Designing a minibinder against a four helix bundle protein

The surface that the binder covers is a mostly helical face of a four helix bundle protein from a Deltaproteobacteria bacterium. Small and hydrophobic side chains lie along it among arginines, glutamines and a glutamate. Nothing here is measured: all structures and outcomes are computed predictions.

Target sequence: MIKGFIAYDLALELHHKAEALELKHHVKDQLTRATLSVALNLAEGSGKPSHPEKRRFYAIAFGSIREVQAIFQLMRIQDKKLIDKADHVAACLYRLVYKPAA

Starting binder, 88 residues: DKIVEFIEKLYKNQPEKVKESVIKQVKEMNLFKNFDIDDIYQLQAAIKLIQGLFIKEKVKLLDAGEFSAEDFKEIEKKFDKELKKVLQ

The predicted pose of the binder on its target:
């Protein structure tokens, strides 16, 4: 467990909640692959020694969270807490990719 | 079919290789069976998905050291510009 990395904690919880959703098989496969990608790339990026290396993984995670948000919207998911969690992860990733610390 | 036309319009100034890869992935996902650009839910979802796929595809094709915060800002500017044209 990556201690003190709120984005990773949110992404991991998002993934577990996505696994519990009742969705058609192919949609659920696409969704859970995307939510897992978010968590794994956040973890991978956190372990890299340089900002360019971190940004590569965070950019992949950002692309994956966009996929999650798109699937939630297309499936008209009504769980507001779940939607807000995905939005929170996306906001964290936006900052990690576009506004890195100097 | 209509999702492909949308992608071609939104990505018209992008490298053909990246655009073709994004189109292939969107077709394989099969999430836009009867895409309706006038449905704001579908439109917003398509933009998010396409942006996400585009970012991931470009990262795969370019060395991480070549991708900067400025590169991502420029990508977003182009999307915003094309989106405004589509929504007029």
């Amino acid at each position: 467990m990556i201690k003190g990395f709120i984005a990773y904690d949110l992404a991991l919880e998002l993934h577990h909640k996505a696994e519990a959703l009742e969705l058609k098989h192919h949609v659920k496969d696409q969704l859970t692959r995307a939510t897992l990608s978010v968590a794994l790339n956040l973890a991978e990026g956190s372990g890299k020694p340089s900002h360019p290396e971190k940004r590569r993984f965070y950019a992949i995670a950002f692309g994956s969270i966009r996929e999650v948000q798109a699937i939630f919207q297309l499936m008209r998911i009504q769980d507001k807490k779940l939607i807000d969690k995905a939005d929170h992860v996306a906001a964290c990733l936006y900052r990690l990719v576009y506004k890195p610390a100097a | 079919d209509k999702i492909v036309e949308f992608i071609e319009k939104l990505y018209k100034n992008q490298p053909e290789k990246v655009k073709e890869s994004v189109i292939k992935q969107v077709k394989e996902m099969n999430l836009f069976k009867n895409f309706d650009i006038d449905d704001i839910y579908q439109l917003q979802a398509a933009i998010k998905l396409i942006q996400g796929l585009f970012i991931k595809e470009k990262v795969k094709l370019l060395d991480a050291g070549e991708f900067s915060a400025e590169d991502f800002k420029e990508i977003e500017k182009k999307f915003d510009k094309e989106l405004k044209k589509v929504l007029q």

Each round mutates the template, meaning the best binder so far, and compares the result with it.

Round 1 makes K56Y in helix 3 of the binder, where the lysine rests against target I60 and G63 and forms a salt bridge with target E67. Our calculations indicate that the mutation strongly disfavors complex formation. No reliable binding arrangement emerges. Tyrosine cannot supply the positive charge, and its ring may be too wide for the site.

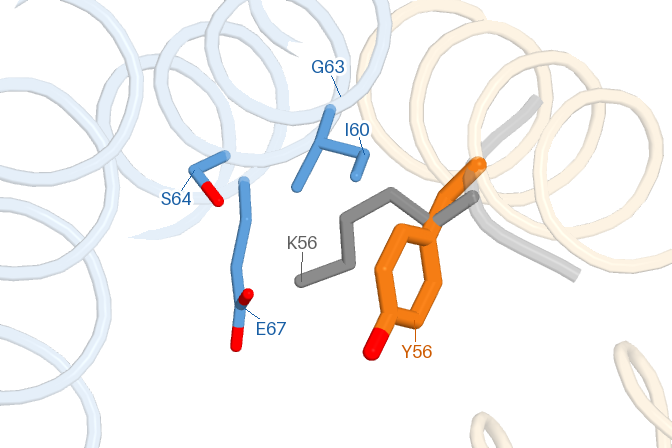
K56Y beside target I60, G63, S64 and E67, with the old side chain gray, the new one orange and target residues blue. The close-ups each come from a single predicted structure, whose polar contacts are dashed; a bond that most other predictions lack is treated as absent in the text.

Round 2 replaces the same lysine, the partner of target E67, through K56F. The predicted verdict is severely detrimental. Again the model cannot place the binder with confidence. Both rings give up a charge and a flexible chain, so either loss could be responsible.

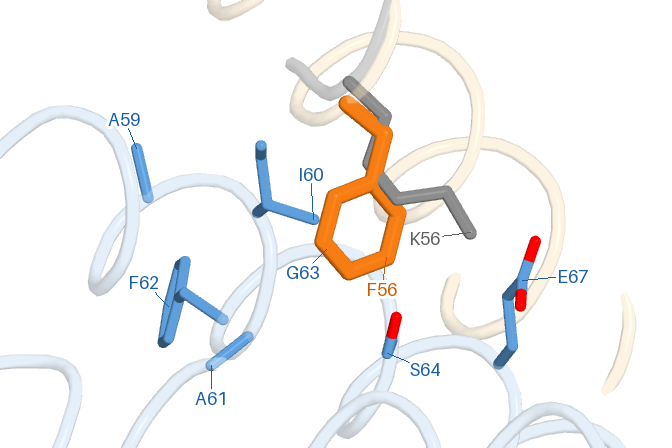
K56F laid onto the earlier design's pose, with target A59 through S64 and E67.

Round 3 combines F67S and F72L. Binder F67, in a loop, grazes target R55, while F72 in helix 4 sits against target A59, V97 and Y98. The pair is likely on par with the template and is not kept. The serine makes a backbone hydrogen bond to R55, and the leucine meets R55, V97 and Y98, perhaps preserving enough hydrophobic cover.

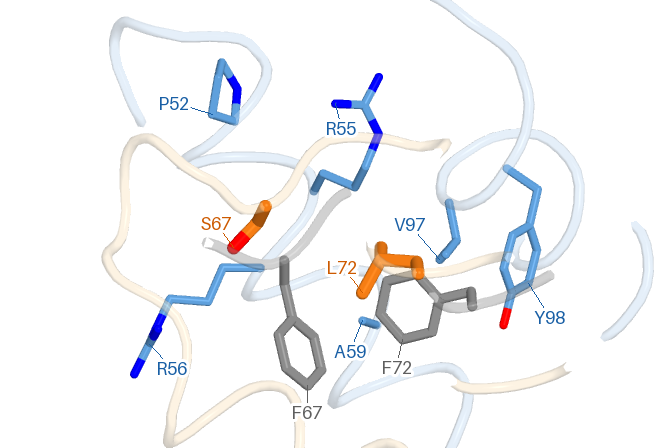
F72L and F67S with target P52, R55, R56, A59, V97 and Y98.

Round 4 makes D39Y, replacing a loop aspartate that forms a salt bridge with target R76. The variant's predicted affinity sinks far below the template's. Its position on the target becomes uncertain, possibly because a neutral ring cannot pair with arginine as a carboxylate does.

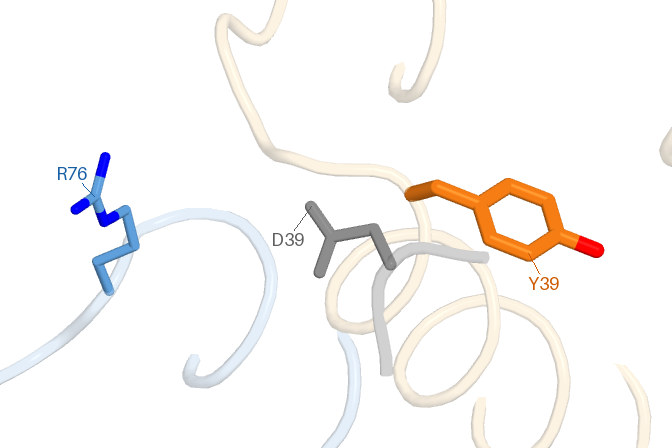
D39Y with target R76.

Round 5 makes I55F in helix 3, where the isoleucine touches target A59 and F62. With this mutation the modelled complex stays about as strong as before, and the template is unchanged. The ring keeps both neighbors and reaches target V97 and Y98, but contacts with target Q30 and Q73 are lost elsewhere, which may cancel the gain.

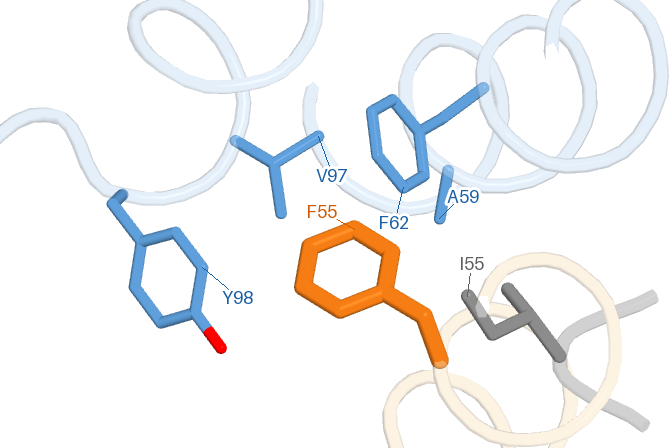
I55F with target A59, F62, V97 and Y98.

Round 6 makes F32A, shortening a loop residue that leans on target L74. The calculations indicate that this heavily disfavors the complex. They yield no trustworthy placement, probably because a methyl group cannot fill the hydrophobic space the ring leaves.

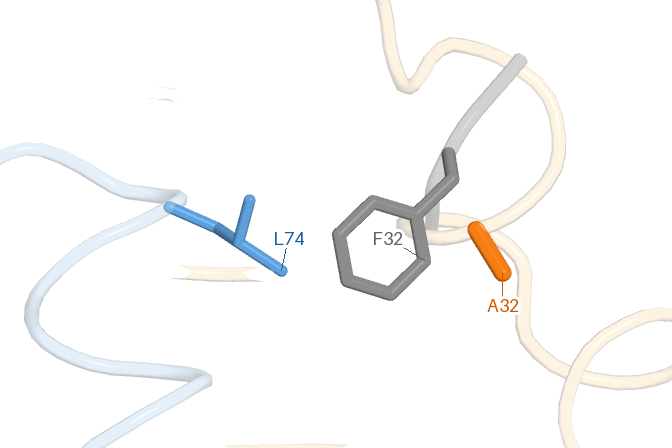
F32A laid onto the earlier design's pose, with target L74.

Round 7 makes G52H in helix 3, at a glycine in faint contact with target G63 and R66. The computed verdict is strongly detrimental. The binder finds no convincing seat. Glycine lets helices approach closely, and histidine plausibly wedges them apart.

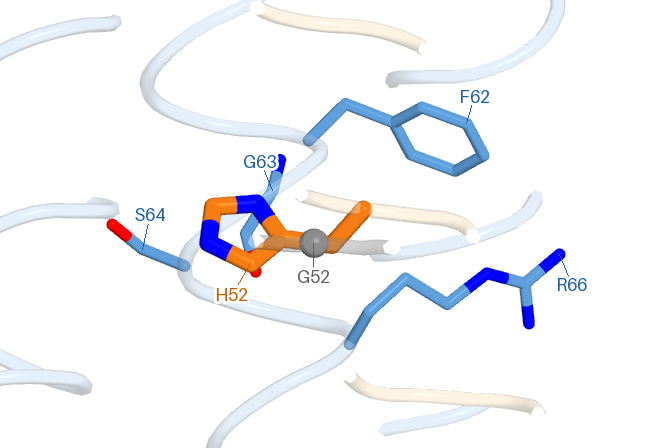
G52H with target F62, G63, S64 and R66.

Round 8 makes L31E, at another loop residue lying against target L74. This is likely a far poorer binder than the template. No dependable complex is predicted, which fits the cost of putting a charge against a hydrophobic surface.

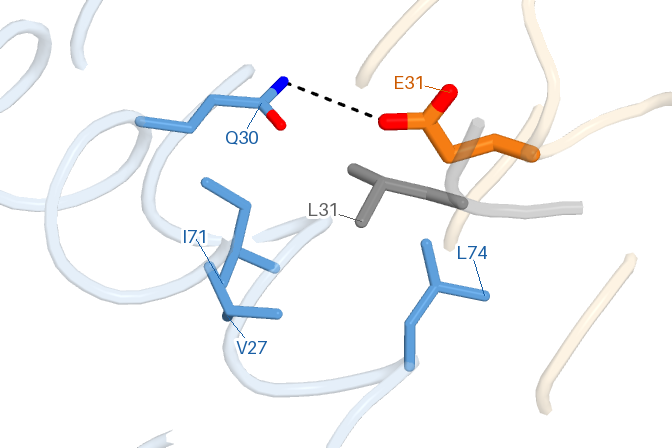
L31E with target V27, Q30, I71 and L74.

Round 9 makes Y41N in helix 3. The tyrosine touches target Q73 and makes a backbone hydrogen bond to it. Predicted affinity rises above the template's, and the variant becomes the new template. The asparagine hydrogen bonds to both the backbone and side chain of Q73, and the binder shifts, bringing its L31 against target I71. A smaller polar residue seems to suit this polar edge.

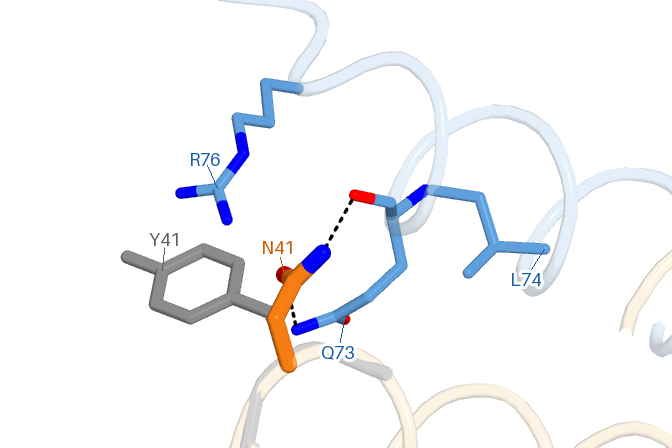
Y41N with target Q73, L74 and R76.

Round 10 makes A45F in helix 3, where the alanine nestles by target Q73 and L74. Owing to this mutation, the modelled complex weakens sharply. No clear binding mode remains, most likely because the ring has no room between the helices.

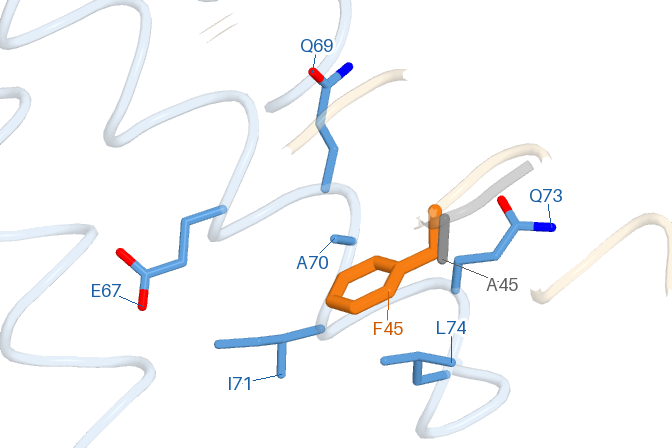
A45F laid onto the earlier design's pose, with target E67, Q69, A70, I71, Q73 and L74.

Round 11 combines K48L and S68T. The helix 3 lysine hydrogen bonds to target Q73, while the loop serine has no lasting target contact. Our calculations indicate that the pair favors complex formation, and both mutations join the template. The leucine lies against target R66 and Q69, the threonine makes no lasting contact either, and binder K58 gains a hydrogen bond to target Y98. Removing a positive charge near R66 may help, but neither mutation is tested alone.

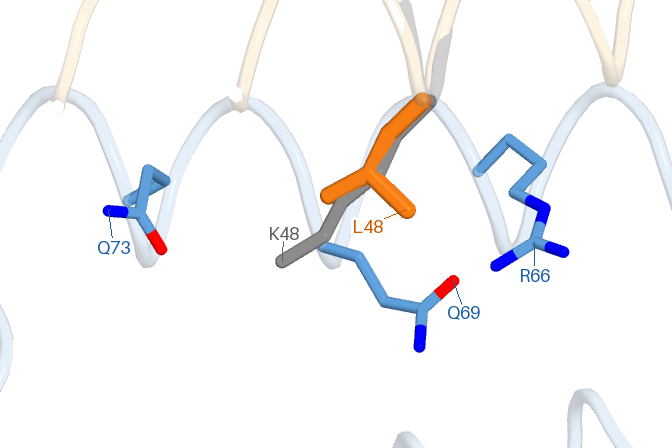
K48L with target R66, Q69 and Q73.

Round 12 makes M29H in helix 2. The methionine touches target E67 and makes a backbone hydrogen bond to target Q30. The predicted verdict is highly detrimental. Histidine hydrogen bonds to E67, but the bond to Q30 disappears, as does the one from binder K58 to target Y98. A short polar ring may fit less well than methionine's pliable chain.

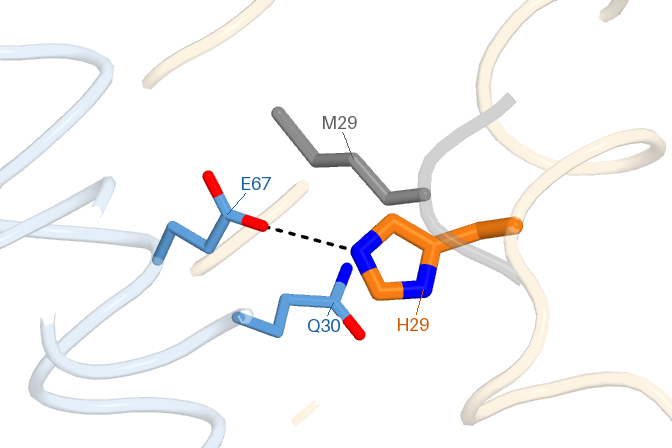
M29H with target Q30 and E67.

Round 13 combines N41E and K58L in helix 3, whose current residues hydrogen bond to target Q73 and Y98, respectively. The variant is likely a poorer binder than the template. The glutamate still bonds to Q73 and touches target R76, whereas the leucine has no persistent partner. Losing the Y98 bond could explain the drop, though this round cannot separate the mutations.

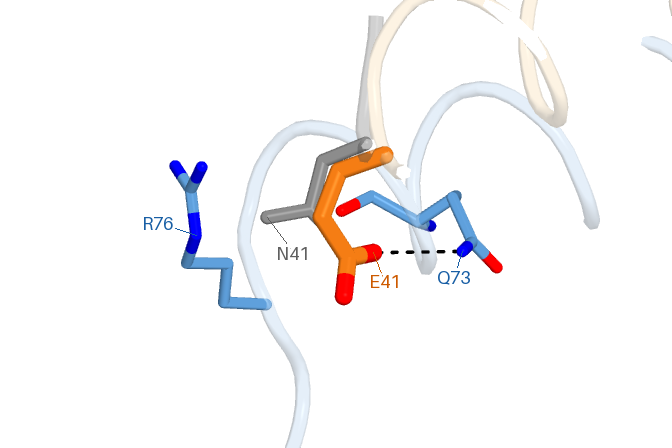
N41E with target Q73 and R76.

Round 14 makes L31D, where the loop leucine now contacts target I71 and L74. Predicted affinity falls well below the template's, by a large margin. The aspartate only brushes target Q30, and binder M29 and F32 lose contacts too. As with glutamate, an acid appears unable to replace this hydrophobic anchor.

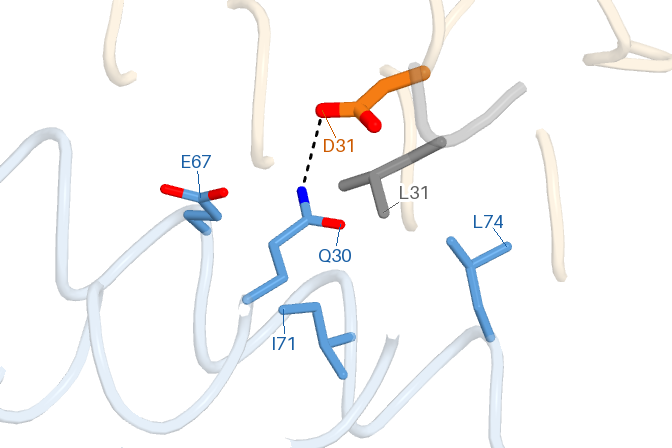
L31D with target Q30, E67, I71 and L74.

Round 15 makes G65E, at a loop glycine with no regular target contact. Owing to this mutation, the modelled complex strengthens, and the variant takes over as template. The glutamate just reaches target P52, and the binder shifts, with its N41 regaining a bond to the backbone of target Q73. So light a touch hardly explains the gain; a less flexible loop might contribute.

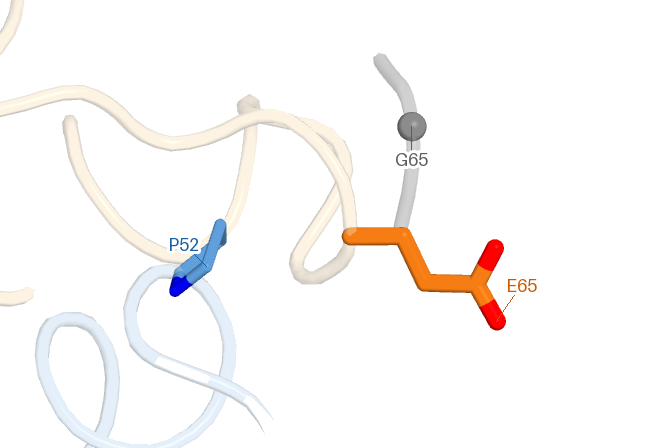
G65E with target P52, the old binder laid onto the new pose.

Round 16 makes Y11L in helix 1, at a position without sustained target contact. The calculations indicate that it favors complex formation, so it is carried forward. The leucine is also off the interface, while binder L53 newly meets target E67 and some other contacts lapse. The contacts do not explain the result, which may reflect packing within the binder.

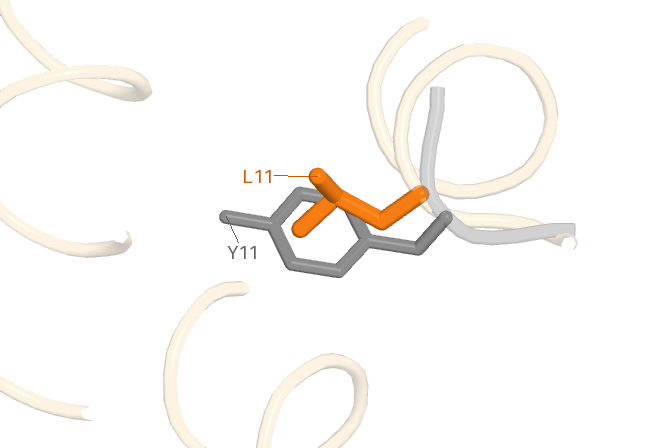
Y11L, with no target residue close enough to draw.

Round 17 makes V59I in helix 3. The valine touches target R56 and I60 and makes a backbone hydrogen bond to R56. The computed verdict is inconsequential, and valine stays. Isoleucine keeps those interactions and adds target A59, suggesting room for an extra carbon but little reward.

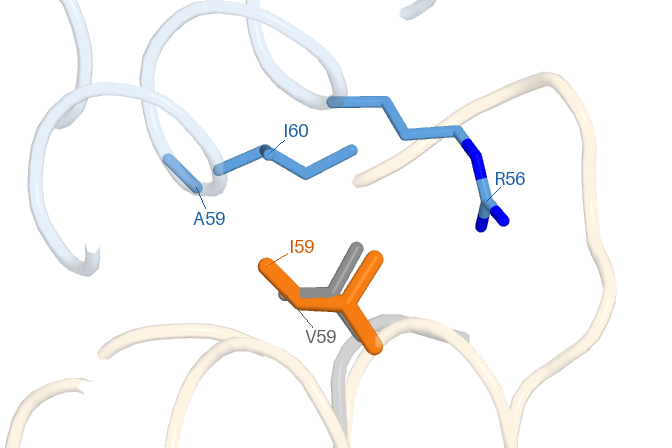
V59I with target R56, A59 and I60.

Round 18 makes N41E alone. The asparagine hydrogen bonds to the backbone and side chain of target Q73 and touches target R76. The variant is likely on par with the template and is not adopted. Glutamate makes a backbone hydrogen bond to Q73 and a salt bridge with R76, apparently an even trade. This points toward K58L as the liability in round 13, although the template has since changed.

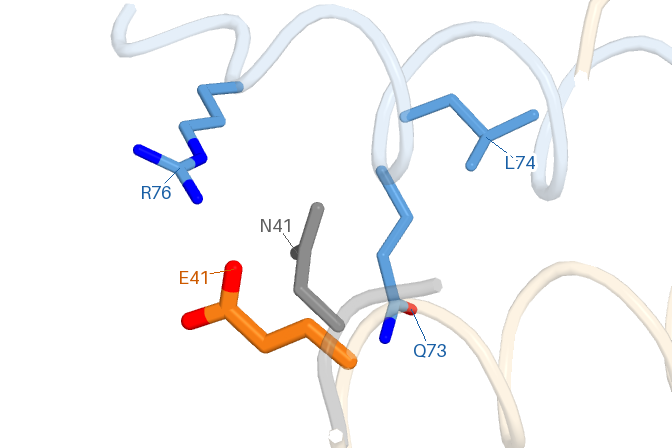
N41E with target Q73, L74 and R76.

The best design is the round 16 template, carrying Y11L, Y41N, K48L, G65E and S68T. It is predicted to bind far better than the starting binder, with a confidently modelled interface.

Final sequence: DKIVEFIEKLLKNQPEKVKESVIKQVKEMNLFKNFDIDDINQLQAAILLIQGLFIKEKVKLLDAEEFTAEDFKEIEKKFDKELKKVLQ

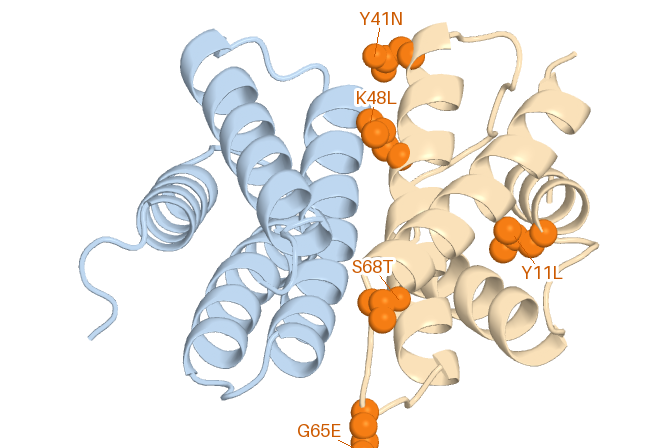
The whole final complex, with the target pale blue, the binder pale orange and side chains that differ from the start as orange spheres.

The predictions favor a binder that lays helix 3 close against this target, with glycine at binder position 52 and alanine at 45, and no bulky ring at either. They favor hydrophobic L31 and F32 over the target patch of V27, I71 and L74; acids at 31 and alanine at 32 are costly. Binder V59 and I55 cover target I60 and F62, and F72 covers V97 and Y98, with some latitude among hydrophobic side chains.

Among polar contacts, the predictions favor lysine over aromatics at binder position 56, opposite target E67, and asparagine or glutamate over tyrosine at 41, beside target Q73 and R76. Aspartate is preferred to tyrosine at 39, although its salt bridge is not evident in the final interface, and methionine to histidine at 29. Away from the core, they favor leucine at 11 and glutamate at 65 for unclear reasons, while L48 and T68 are supported only as a pair.